# A nanobody against the loops of a bacterial 3'-5' exonuclease

An exposed phenylalanine, set among lysines and an arginine, marked this site on a bacterial 3'-5' exonuclease.

Target sequence: MFIFFDTETNGLPYNFNAPITEVDNWPRMIQLAWIQADAQQNEISRGNYLIFPENFYIYESVHGITNDKAVKEGHDLLEVLKIFAEVVKGSTVLVAHNISFDDKILGAEFIRKGLPNPMKELNRLCTMETTVDYVAIKSGNRNKFPKLEELHTKIFGQGFEGAHDAMNDVAALARCFWELKKNNIVSLY

Starting nanobody: QVQLQESGGGLVQAGDSLRLSCAASGRTFGNIAMGWFRQAPGKEREFVAGISWSGDTTHYADFVKGRFTISRDNVKNTVYLQMNSLKPEDTAVYYCAAYDWPDFSDDEDEADYWGQGTQVTVSS

Predicted structure:
Amino acid sequence: MFIFFDTETNGLPYNFNAPITEVDNWPRMIQLAWIQADAQQNEISRGNYLIFPENFYIYESVHGITNDKAVKEGHDLLEVLKIFAEVVKGSTVLVAHNISFDDKILGAEFIRKGLPNPMKELNRLCTMETTVDYVAIKSGNRNKFPKLEELHTKIFGQGFEGAHDAMNDVAALARCFWELKKNNIVSLY
Amino acid sequence: QVQLQESGGGLVQAGDSLRLSCAASGRTFGNIAMGWFRQAPGKEREFVAGISWSGDTTHYADFVKGRFTISRDNVKNTVYLQMNSLKPEDTAVYYCAAYDWPDFSDDEDEADYWGQGTQVTVSS
Repeated sequence: MFIFFDTETNGLPYNFNAPITEVDNWPRMIQLAWIQADAQQNEISRGNYLIFPENFYIYESVHGITNDKAVKEGHDLLEVLKIFAEVVKGSTVLVAHNISFDDKILGAEFIRKGLPNPMKELNRLCTMETTVDYVAIKSGNRNKFPKLEELHTKIFGQGFEGAHDAMNDVAALARCFWELKKNNIVSLY
Repeated sequence: QVQLQESGGGLVQAGDSLRLSCAASGRTFGNIAMGWFRQAPGKEREFVAGISWSGDTTHYADFVKGRFTISRDNVKNTVYLQMNSLKPEDTAVYYCAAYDWPDFSDDEDEADYWGQGTQVTVSS
């Protein structure tokens, strides 16, 4: 069972190497999206939750989420975390594009709410790090980390509609992953 | 959007050191790599140095290797360029660049945001 996920946040951490237990270091999650699927690519569940901003203001950026929208339409963080924790119990692999960031963001939110981190023992696959040489976009004498749109273009010859929307990004991530697995570009562990 | 403000430029003698700073402001943060470019009079803008969002990856143009060091402070959302052993050939306007992505590029067309620039002049 696989979980493809993406988060949007209100900023960057102060120190990228800090433990997630230092919760004041980590920005707040403002959106969580996922697709859960089995090994035959059957979708088991999906979620797309804006998060009510607890005692902070959201300044709009590339994610396009306004403070007014998050206040009006946002879900209670604790409730969303409990839903996601139940989804994670049925899964063995987490997949994201730049997973080390989203993993820590989500983990810090569990700690803030006094919940055990349900992702701690899962296998992880980063579609960004594992496809650097497959996508092969040069920056000087090295290959740069590919954006999700660049990976999608490499696989399918075109971009995807609604990039930078969390659910559209998760759906594109899942499509990319299945093709990468089918063509033996990525390995599961 | 993102606003980048460079500082620390000036007039120095050959062999001196300067430290440039670039502060990013006015944004809800995402994954930001940063870099420095420069443009001498009558020349095209050229890559100087880049640093990934976490600071773990850096890259330098061949003409500055061993003399310049890029670093960042993510608490202040600021990138620095320490310039040692300055030469008259280093005279240029130095521009800060930022990327809406964890990684940088030596291609100026890949940068998403630019600062106004700061003048560095190195006299013989």

That phenylalanine, target F145, met binder residues W101 and D103 of CDR3. CDR1 and CDR2 lay against another target loop, bearing L12 and F16. Numbering runs sequentially along each chain, without an antibody scheme, and every swap is in the binder. All structures and binding effects described here were computed, not measured.

## 1. N31L/D103E/D106Q

In CDR1, N31 grazed target L12, N98 and F101. In CDR3, D103 formed a salt bridge with target R142 and a hydrogen bond to the F145 backbone, while D106 bonded to target S139 and G140. Predicted affinity was lower, and the starting design remained the current lead. The variant could not be placed reliably. Lost acidity or altered reach beside the basic loop may have mattered.

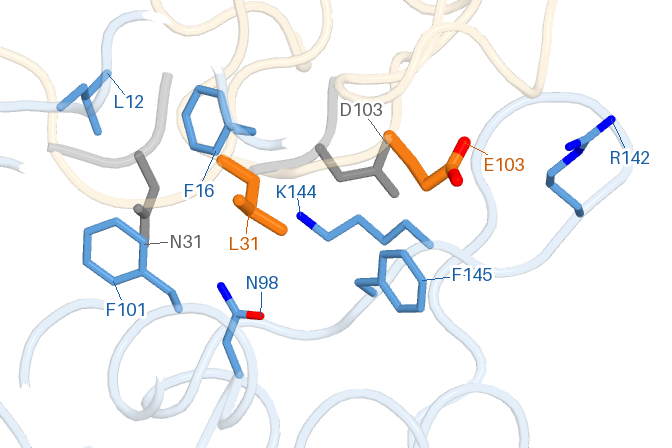
D103E and N31L near target L12, R142 and F145, with old side chains gray, new ones orange and target residues blue. Each close-up shows one of several predicted models, with close polar atoms joined by dashes; the text follows the consensus of the predictions, so the two can differ.

## 2. N31S/S105D/D106E

N31 had made only glancing contacts, S105 in CDR3 brushed target S139, and D106 bonded to that serine through its own backbone. This better predicted binder became the current lead. S31 hydrogen-bonded to target N98, D105 formed a salt bridge with target K144, and E106 kept the bond to target S139 but not G140. The new charge pair plausibly helped, although the swaps were not separated and other contacts shifted too.

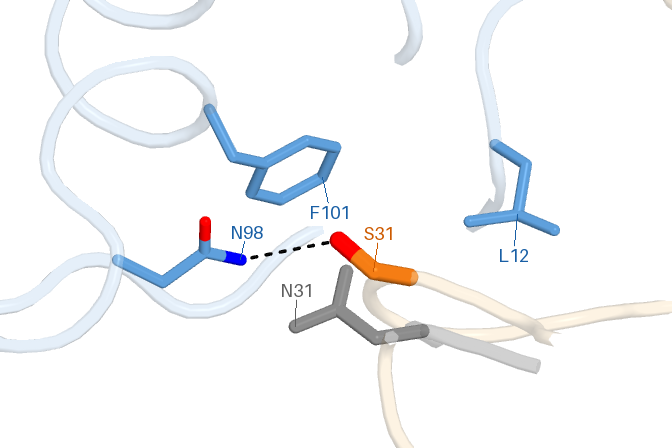
N31S beside target L12, N98 and F101.

## 3. S31G/D105S/E106K

S31, D105 and E106 had engaged target N98, K144 and S139, respectively. Replacing them gave much lower predicted affinity. No dependable pose emerged, but removing acids and adding a lysine probably suited the positively charged target loop badly.

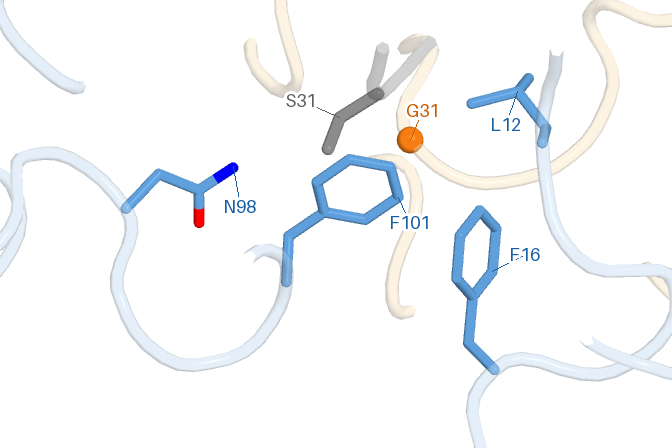
S31G, overlaid on the earlier pose, near target L12, F16, N98 and F101.

## 4. R27K/T28F/D103N

In CDR1, R27 skimmed target Y59 and E60, and T28 rested on target L12. D103 paired with target R142. The result was a far poorer predicted binder, with an uncertain placement. Asparagine cannot preserve a salt bridge, which offered one explanation, and the bulk of F28 offered another.

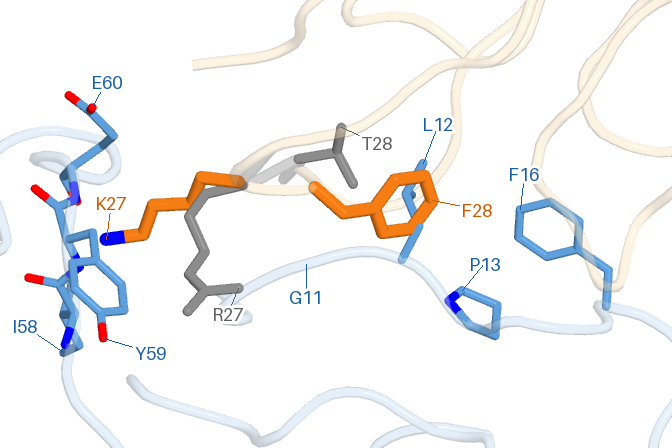
R27K and T28F, overlaid on the earlier pose, near target L12, Y59 and E60.

## 5. I32Y

I32 in CDR1 lay against target L12. With tyrosine, predicted affinity was higher, and the swap was carried forward. Y32 met the same leucine, while several CDR1 contacts disappeared, including the bond from S31 to target N98. A broad ring may have covered the leucine better, but the contacts alone did not explain the gain.

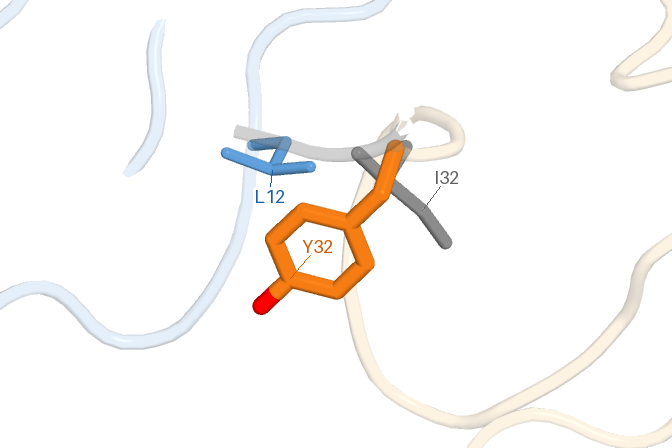
I32Y beside target L12.

## 6. F104W

F104 in CDR3 leaned on target R142 and bonded to it through the binder backbone. Tryptophan made a poorer predicted binder. Both interactions survived, but H59 lost its contact with target R142, and binder E110 came near the like-charged target E150. The larger ring may have displaced its neighbors.

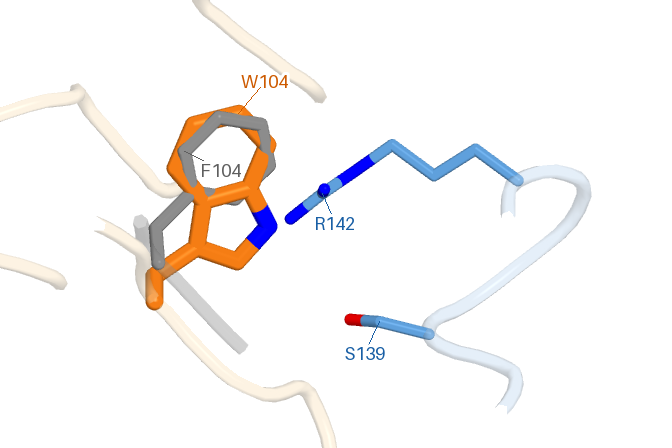
F104W with target S139 and R142.

## 7. Y32V/S54Y/H59W

Y32 covered target L12. In CDR2, S54 scarcely reached target F16 and N17, and H59 rested on target R142. Predicted affinity came out lower. Y54 gained packing with target F16 and a hydrogen bond to target S100, and W59 met target N141 and R142, but V32 nearly lost the leucine. That loss may have outweighed the added contacts.

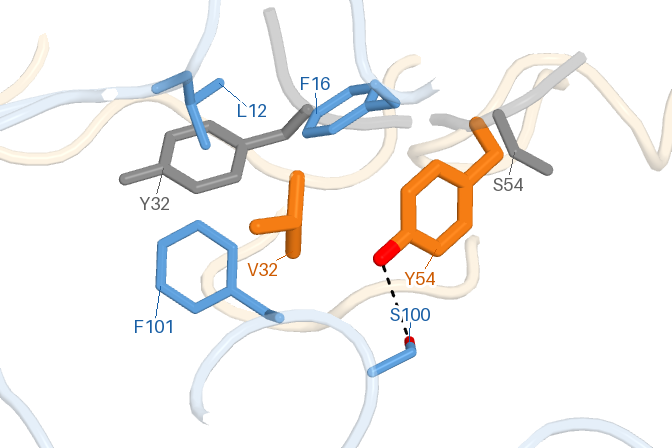
S54Y and Y32V among target L12, F16, S100 and F101.

## 8. F29D/W53S/W101Q

Each CDR supplied an aromatic residue here. F29 touched target L12, Y14 and P27; W53 touched target L12, F16 and F101; and W101 lay among target M128, F145, P146 and K147. The variant was a much poorer predicted binder and had no trustworthy pose. Stripping away so much hydrophobic surface was the likely cause, though no single swap could be blamed.

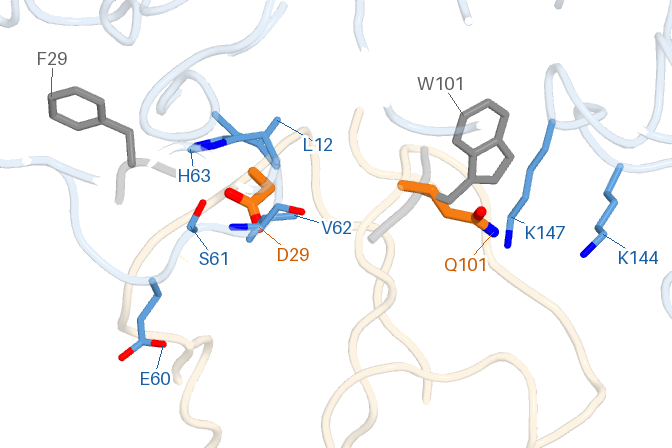
F29D and W101Q, overlaid on the earlier pose, with target L12, V62, K144 and K147.

## 9. T57R

T57 in CDR2 had no lasting contact with the target. Arginine gave higher predicted affinity and joined the current lead. It reached target F145 and hydrogen-bonded to the target N143 backbone, while G30 and D105 gained bonds to target L12 and S139, respectively. These gains apparently outweighed repulsion from nearby target R142.

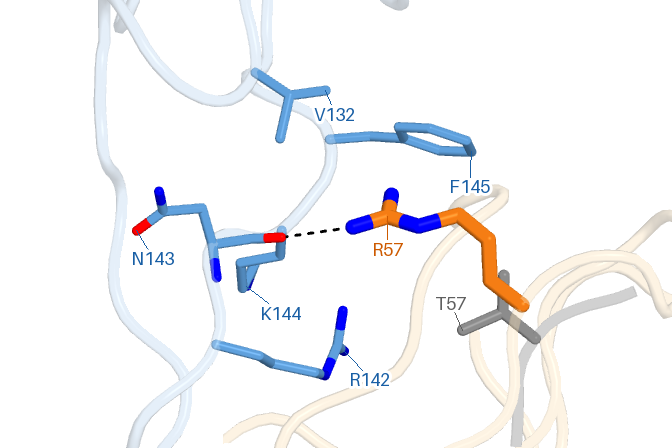
T57R beside target R142, N143 and F145.

## 10. D105N

D105 had a hydrogen bond to target S139 and a salt bridge with target K144. Predicted affinity was far lower with the amide. N105 still bonded to the serine, but the salt bridge vanished, as did the bond from G30 to target L12. Because aspartate and asparagine are nearly the same size, charge was probably what counted.

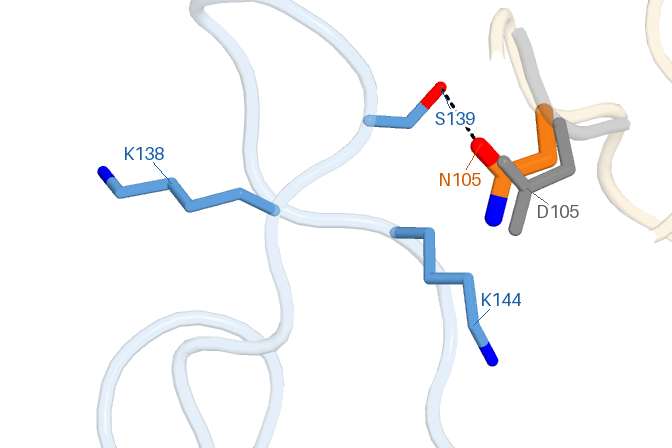
D105N with target K138, S139 and K144.

## 11. F29V/W53V/D109S

F29 nestled against target G11 through Y14 and P27, and W53 against target F16, N98 and F101. D109 in CDR3 had no steady partner. The combination was a better predicted binder and became the current lead. V53 retained only target F16, and neither V29 nor S109 made persistent contact. However, T28 and G30 now bonded to the backbones of target Y14 and F16, respectively. Smaller side chains may have let CDR1 settle differently along this loop.

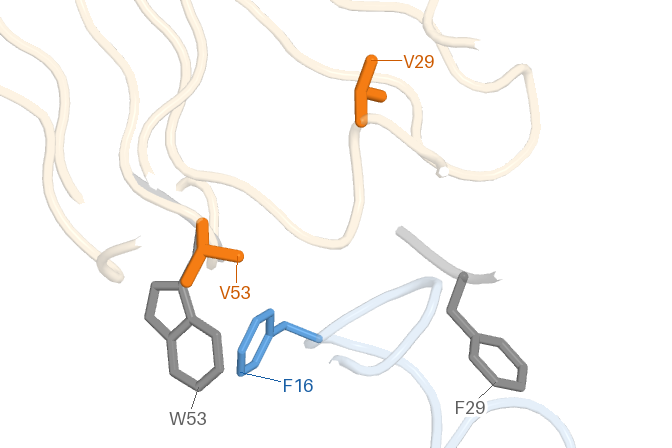
F29V and W53V near target F16, with the earlier binder overlaid on the variant's pose.

## 12. W101D

W101 sat against target M128, F145, P146 and K147 and hydrogen-bonded to the F145 backbone. Aspartate left predicted affinity much lower. D101 formed a salt bridge with target K147, which evidently could not replace the indole's broad packing and hydrogen bond.

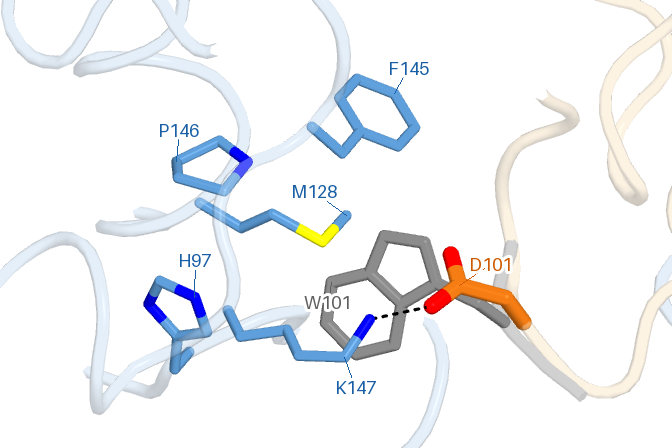
W101D among target H97, M128, F145, P146 and K147.

## 13. D103E

D103 bridged to target R142, lay against target K144 and F145, and bonded to the latter's backbone. Lengthening it produced a far poorer predicted binder, which could not be confidently positioned. Since the charge was unchanged, the extra methylene probably spoiled a close geometric fit.

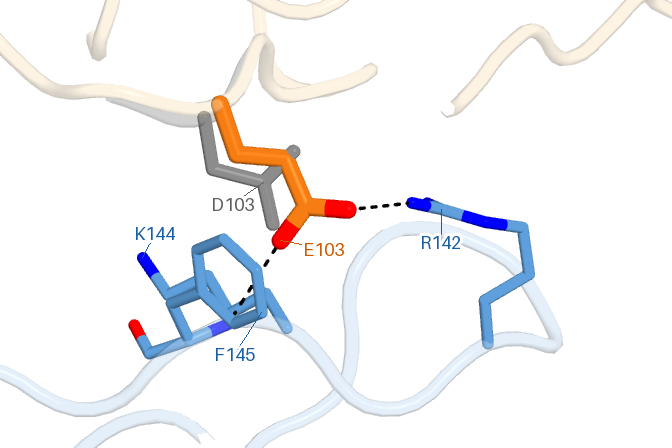
D103E with target R142, K144 and F145.

## 14. R27T/G30R/F104Y

By now R27 bonded to the backbone of target L12, G30 shared a backbone hydrogen bond with target F16, and F104 still held target R142. Predicted affinity was far lower, and the pose was unresolved. Arginine may have crowded the close approach allowed by glycine, but either other swap could have contributed.

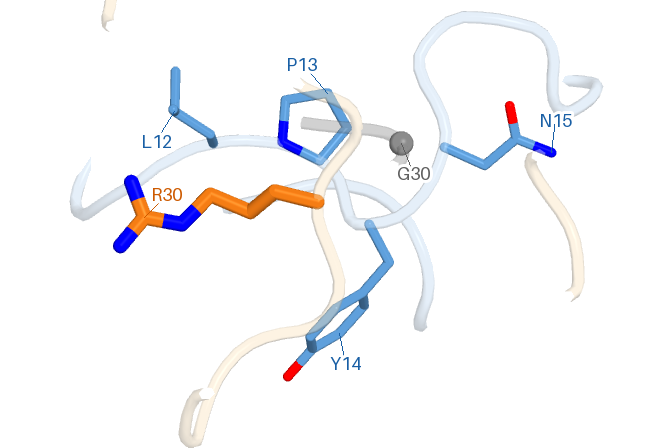
G30R, overlaid on the earlier pose, beside target L12, P13, Y14 and N15.

## 15. R27L/G30T/R57V

R27, G30 and R57 had bonded to the target backbone at L12, F16 and N143, respectively. This variant was a poorer predicted binder than the current lead. T30 bonded to the target Y14 backbone and touched target N15, but L27 had no stable partner and V57 only grazed target R142. The aliphatic replacements lacked arginine's reach and hydrogen-bond donors, a plausible source of the loss.

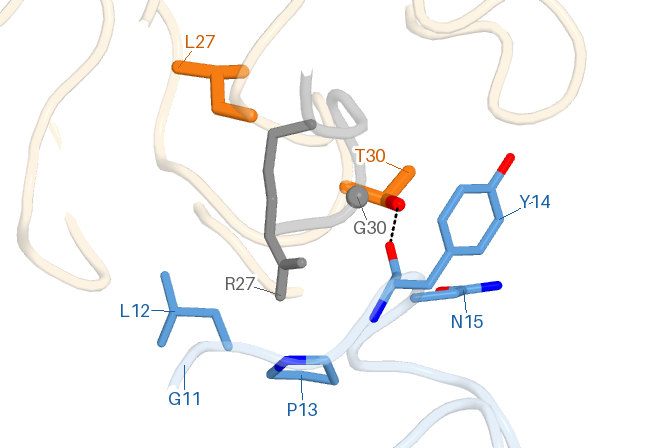
G30T and R27L along target G11 through N15.

## What the predictions favored

The best design was variant 11, whose predicted affinity was far higher than that of the starting nanobody. It carried F29V/N31S/I32Y/W53V/T57R/S105D/D106E/D109S, and its interface was modelled with confidence.

Final sequence: QVQLQESGGGLVQAGDSLRLSCAASGRTVGSYAMGWFRQAPGKEREFVAGISVSGDRTHYADFVKGRFTISRDNVKNTVYLQMNSLKPEDTAVYYCAAYDWPDFDEDESEADYWGQGTQVTVSS

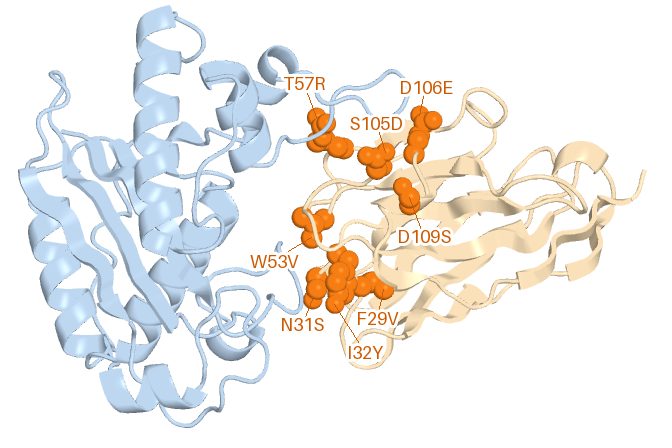
The final complex, with the target pale blue, the binder pale orange and side chains that differ from the start as orange spheres.

Against the target's basic loop, the predictions most clearly favored tryptophan at binder position 101, a short aspartate at 103 for target R142, and a negative charge at 105 for target K144. They preferred phenylalanine to tryptophan at 104, and a long arginine at 57 that reached the target backbone.

Along the target loop from L12 to N17, they favored tyrosine at binder position 32. Valines at 29 and 53, with R27, T28 and G30 bonding to the target backbone, also fared well, although those positions were changed only in combinations.

The changes to avoid were neutralizing D105, lengthening D103 and trading the packing of W101 for a salt bridge. In these models, acidic side chains suited the basic loop only where their position and length also fitted.